# Reviewing a nanobody against a bS18 acetyltransferase

A glutamate on a β-strand, set among aromatic and aliphatic side chains, marked this site on the [ribosomal protein bS18]-alanine N-acetyltransferase from Rhodospirillales.

Target sequence: MSDLPEVTFCGIEHVDLLAEMHSRSFAVSAWNAKDFLGLLIQKTNKGFIYCKNGHPVGFIIWQEVAGEAEILTFCVDPGSRGQGYSKKIISLLFEHLNQASVYKMFLEVSEDNMIALSLYRTMGFEEVARRSKYYHRPDGLSVDAVIMSVDI

Starting nanobody: QVQLQESGGGLVQAGGSLRLSCTTSGFTSSFYTLSWFRQAPGEEREFVGAIIRSDGSTYYADSVKGRFTISRDNAKNTFYLQMNSLKTEDTAVYYCAARVSMGSLSDRPVFYNYWGQGTQVTVSS

That glutamate was target E70. Numbering runs sequentially along each chain, without an antibody scheme. All structures and binding effects here were predicted by a model, and none is an experimental finding. Each round mutated the working design, meaning the best nanobody so far.

## 1. F111→L + Y114→L

In CDR3, binder F111 lay against target Q63, E68, A69, E70 and F106, its backbone hydrogen-bonded to Q63. Binder Y114 hydrogen-bonded to target Q42. With both mutated, predicted binding was far weaker. The model could not place the nanobody reliably; either aromatic residue, or both, may have been needed.

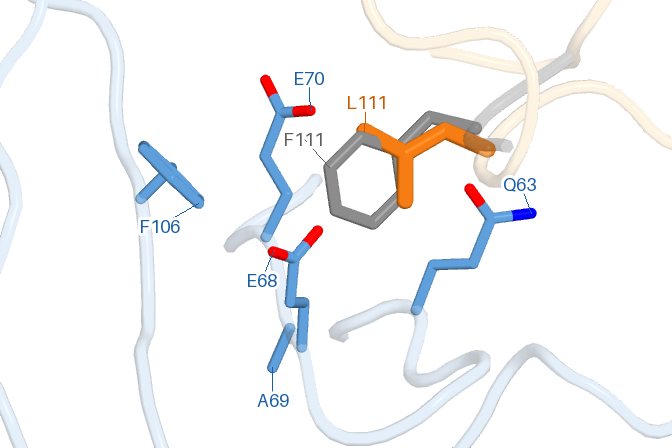
F111→L is shown with the old side chain gray, the new one orange, and target Q63, E68, A69, E70 and F106 blue. Throughout, dashed lines are the polar contacts of just the one model drawn; the text goes by what most predictions agree on, which may be fewer bonds.

## 2. R99→Q

Binder R99, in CDR3, formed a salt bridge with target E70 and a hydrogen bond with Q63. Computed binding went down sharply, and no dependable pose emerged. Glutamine can hydrogen-bond but is shorter and neutral, so arginine's charge and reach probably mattered.

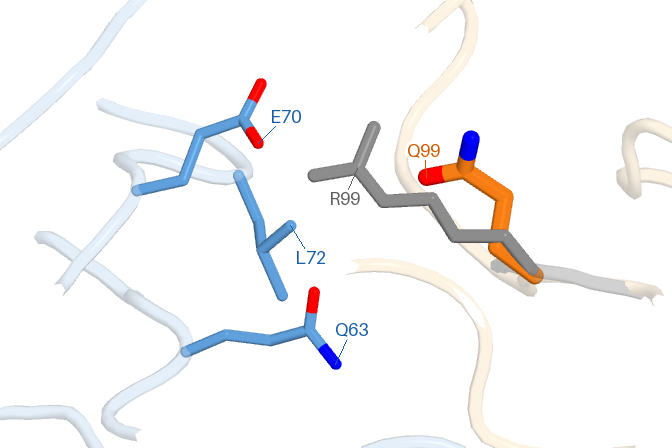
R99→Q is overlaid on the earlier pose near target Q63, E70 and L72.

## 3. F111→K

Lysine replaced the binder ring that rested on target Q63, E68, A69, E70 and F106. Predicted binding hardly changed, and the starting design stayed. K111 kept the backbone bond to target Q63, touched V65 and formed a salt bridge with E70, which may have offset the lost aromatic packing.

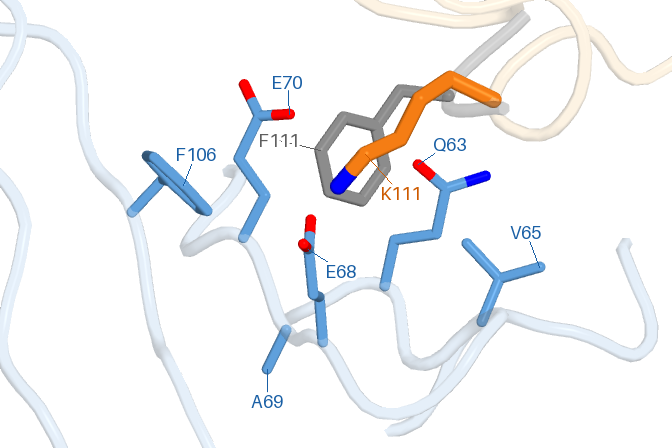
F111→K appears among target Q63, V65, E70 and F106.

## 4. L105→N + F111→K

The same lysine was paired with a mutation of CDR3 L105, which leaned on target R131 and Y134. By the model, this variant was far less likely to bind, and its placement was uncertain. Since F111→K alone had been tolerated, suspicion fell on the small, polar asparagine, by itself or in combination.

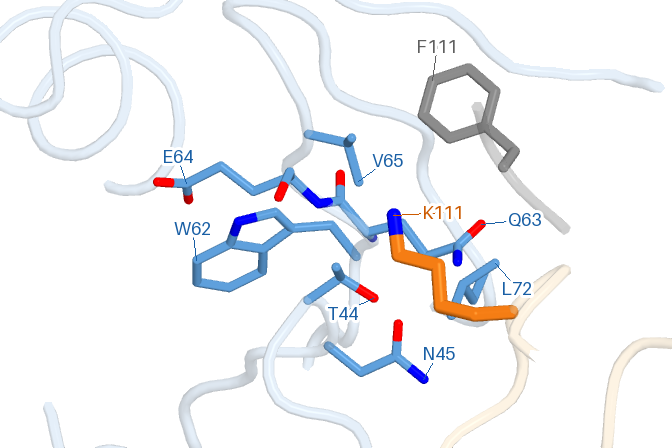
F111→K is superimposed on the earlier pose near target Q63, V65 and L72.

## 5. F31→L

Binder F31, in CDR1, only grazed target D35. Predicted binding was stronger with leucine, which entered the working design. L31 settled against target W31 and D35, while binder S29 gained a hydrogen bond to D35. The smaller side chain probably fitted better beside the target helix.

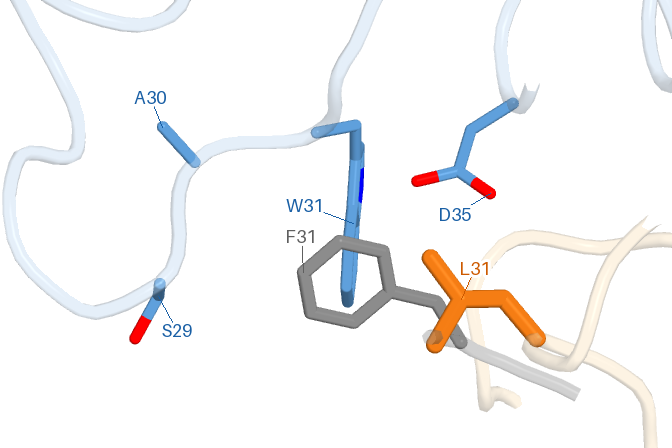
F31→L is drawn beside target W31 and D35.

## 6. L105→W

Tryptophan replaced the binder leucine lying on target R131 and Y134. Computed binding stayed about level, so leucine remained. W105 retained both contacts and added a backbone hydrogen bond to target R131. Binder R108 and F111 lost some packing, perhaps cancelling that gain.

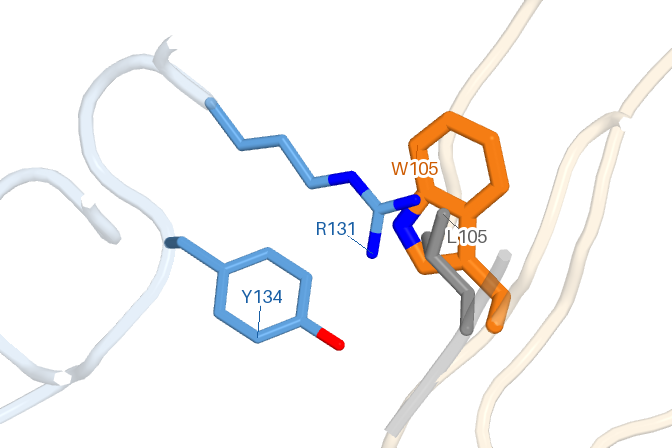
L105→W is shown with target R131 and Y134.

## 7. L105→R

The same leucine, next to target R131 and Y134, became arginine. The variant was about as likely to bind, by the model, and was set aside. R105 lay against target E70 and F106 instead, bonding to E70 through its backbone. The position seemed to accept varied side chains with enough packing surface.

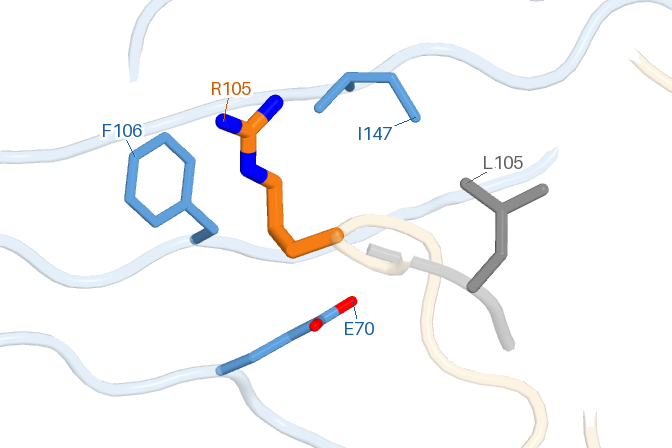
L105→R appears with target E70, F106 and I147, the old binder overlaid on the new pose.

## 8. S104→A + S106→T

These CDR3 serines made only glancing contacts, S104 with target E108 and Y134, and S106 with target E70 and R131. Computed binding went up, and both mutations were kept.

A104 made backbone hydrogen bonds to target E70, E108 and R131 and nestled against E108 and I147. T106 hydrogen-bonded to target R131, and the binder's L105 backbone reached target E70, although binder M102 lost its packing. The loop apparently reseated with its backbone better engaged, but neither mutation could be credited alone.

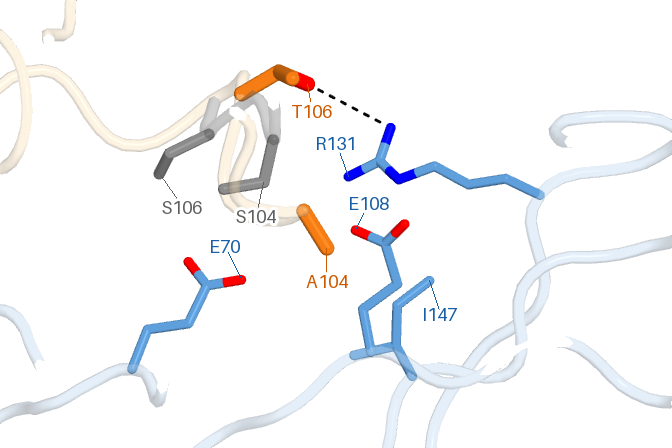
S104→A + S106→T appears with target E70, E108, R131 and I147, the old binder overlaid on the new pose.

## 9. Y59→T

Binder Y59, in CDR2, rested against target R131 and Y134. Predicted binding was essentially unchanged, and the working design kept tyrosine. T59 merely brushed target R131, suggesting that the ring's contacts had added little overall.

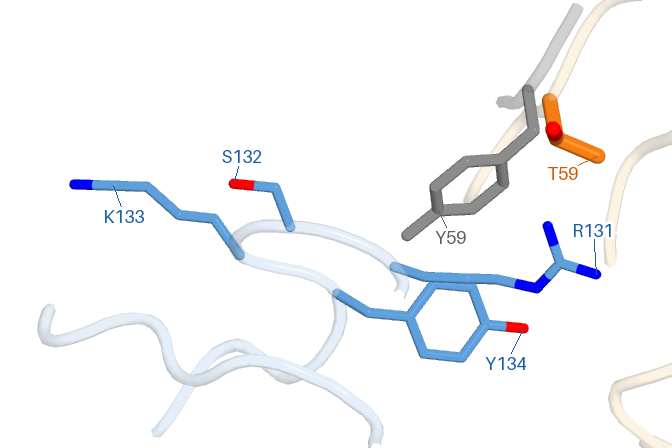
Y59→T is drawn near target R131 and Y134.

## 10. V100→A

CDR3 V100 contacted target L39 and Q42. Shortening it left computed binding about the same, and valine stayed. A100 still reached target Q42, so the contact with L39 appeared dispensable.

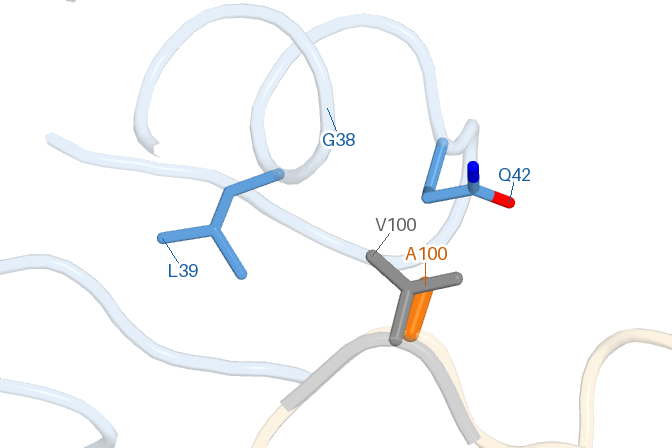
V100→A is shown beside target G38, L39 and Q42.

## 11. L31→N + R53→W

Binder L31 touched target W31, D35 and L39, whereas CDR2 R53 had no consistent partner. Predicted binding was weaker, and the pair was dropped. N31 traded that packing for a hydrogen bond to target D35, and W53 found no lasting contact. Lost hydrophobic contact was a plausible cause, though the mutations were not separated.

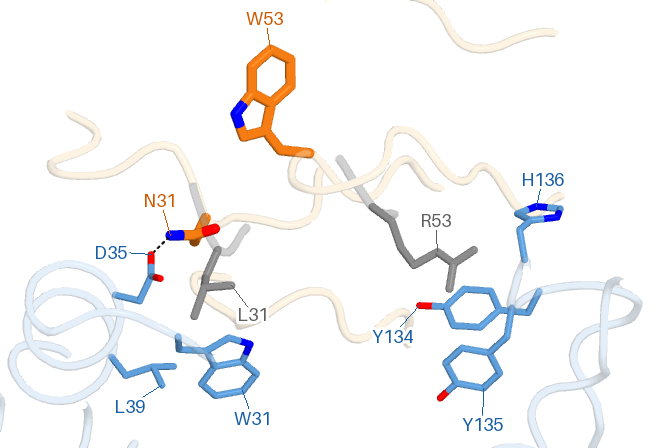
L31→N + R53→W appears with target W31, D35, L39, Y134 and Y135.

## 12. R53→V + V100→L

Binder R53 again lacked a stable contact, while V100 met target L39 and Q42. The model judged this variant less likely to bind, and it was discarded. V53 gained no steady partner, L100 touched only target Q42, and binder S29 lost its hydrogen bond to target D35. Leucine may have nudged CDR1 aside, or R53 may have mattered in ways its contacts did not show.

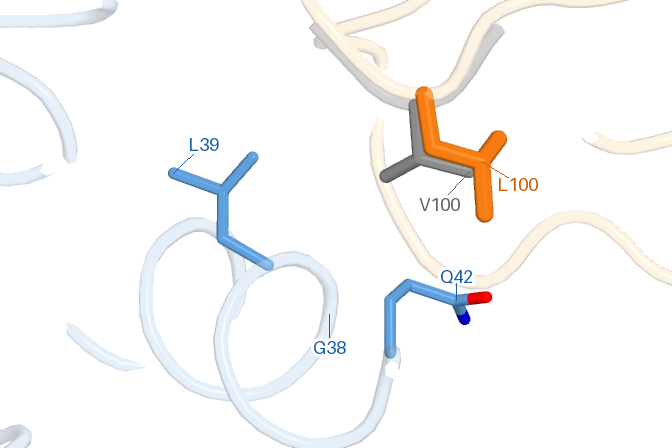
V100→L is drawn with target G38, L39 and Q42.

## 13. R99→Y + R108→H

Both CDR3 arginines formed salt bridges, R99 with target E70 and R108 with target E68. Computed binding fell steeply, leaving no trustworthy pose. As in round 2, removing positive charge opposite the acidic strand was the likely cause, though the share due to R108→H remained unknown.

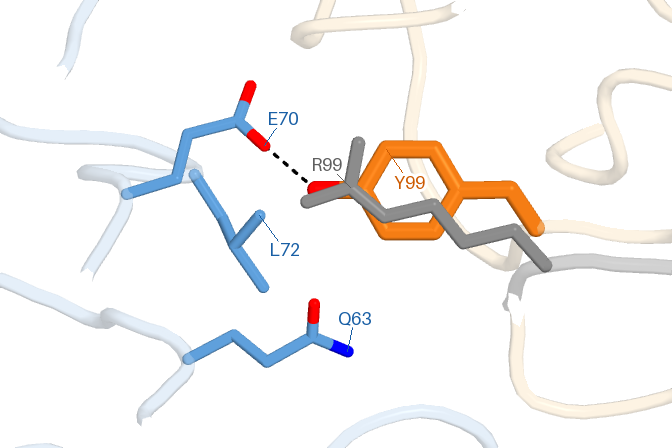
R99→Y is shown near target Q63, E70 and L72.

## 14. Y59→T + V110→L

Binder Y59 lay on target R131 and Y134, and CDR3 V110 on target V65 and A66. Predicted binding was stronger, and both mutations joined the working design. T59 had no persistent contact, L110 touched target V65, and binder I52 gained packing against target R131. Because Y59→T alone had been neutral, the gain pointed to V110→L, alone or with T59. The contacts did not clearly explain it.

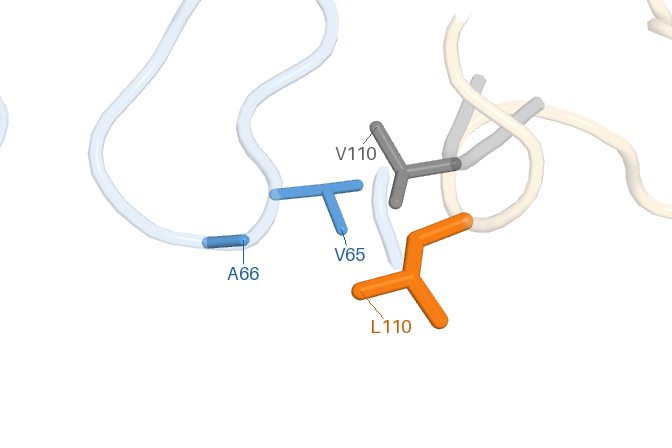
V110→L appears beside target V65 and A66.

## 15. S29→Y

Binder S29, in CDR1, touched and hydrogen-bonded to target D35. Computed binding held roughly steady, and serine was retained. Y29 lay against target G38 while binder S30 took over the bonding to D35, probably compensating.

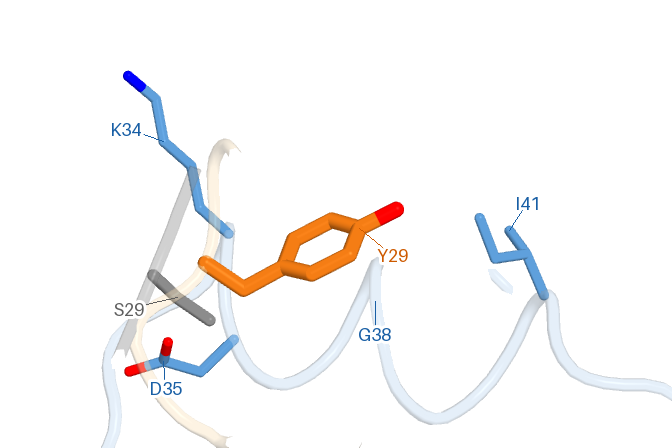
S29→Y is drawn with target K34, D35, G38 and I41.

## The resulting design and the site's preferences

The best design came from round 14 and carried F31→L + Y59→T + S104→A + S106→T + V110→L. Its predicted binding was far stronger than the starting nanobody's, with a confidently modelled interface.

Final nanobody: QVQLQESGGGLVQAGGSLRLSCTTSGFTSSLYTLSWFRQAPGEEREFVGAIIRSDGSTTYADSVKGRFTISRDNAKNTFYLQMNSLKTEDTAVYYCAARVSMGALTDRPLFYNYWGQGTQVTVSS

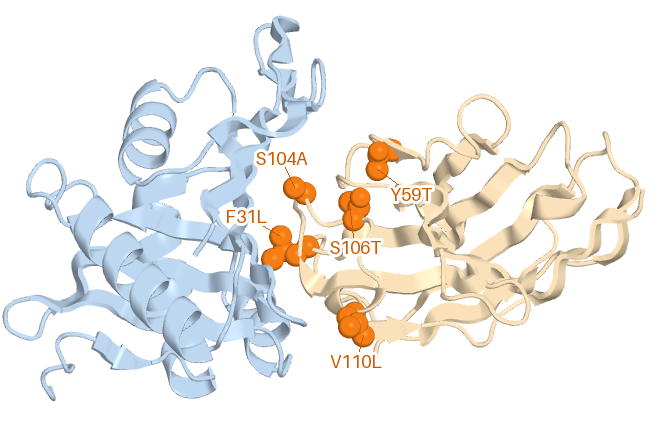
The final complex shows the target in pale blue, the binder in pale orange and the mutated side chains as orange spheres.

The predictions favored positive charge facing the target's acidic strand, most clearly binder R99 against E70, accompanied by binder R108 against E68. They also favored binder A104 and T106 together, with the loop's backbone bonded to target E70 and R131. Leucine suited binder position 31, against target W31, D35 and L39, and position 110, against target V65, in the company of binder T59.

Binder position 105 accepted leucine, tryptophan or arginine, position 111 accepted phenylalanine or lysine, and positions 29 and 59 tolerated the changes tried. The predictions argued against replacing R99, and against the pairs F111→L + Y114→L, L105→N + F111→K, L31→N + R53→W, and R53→V + V100→L.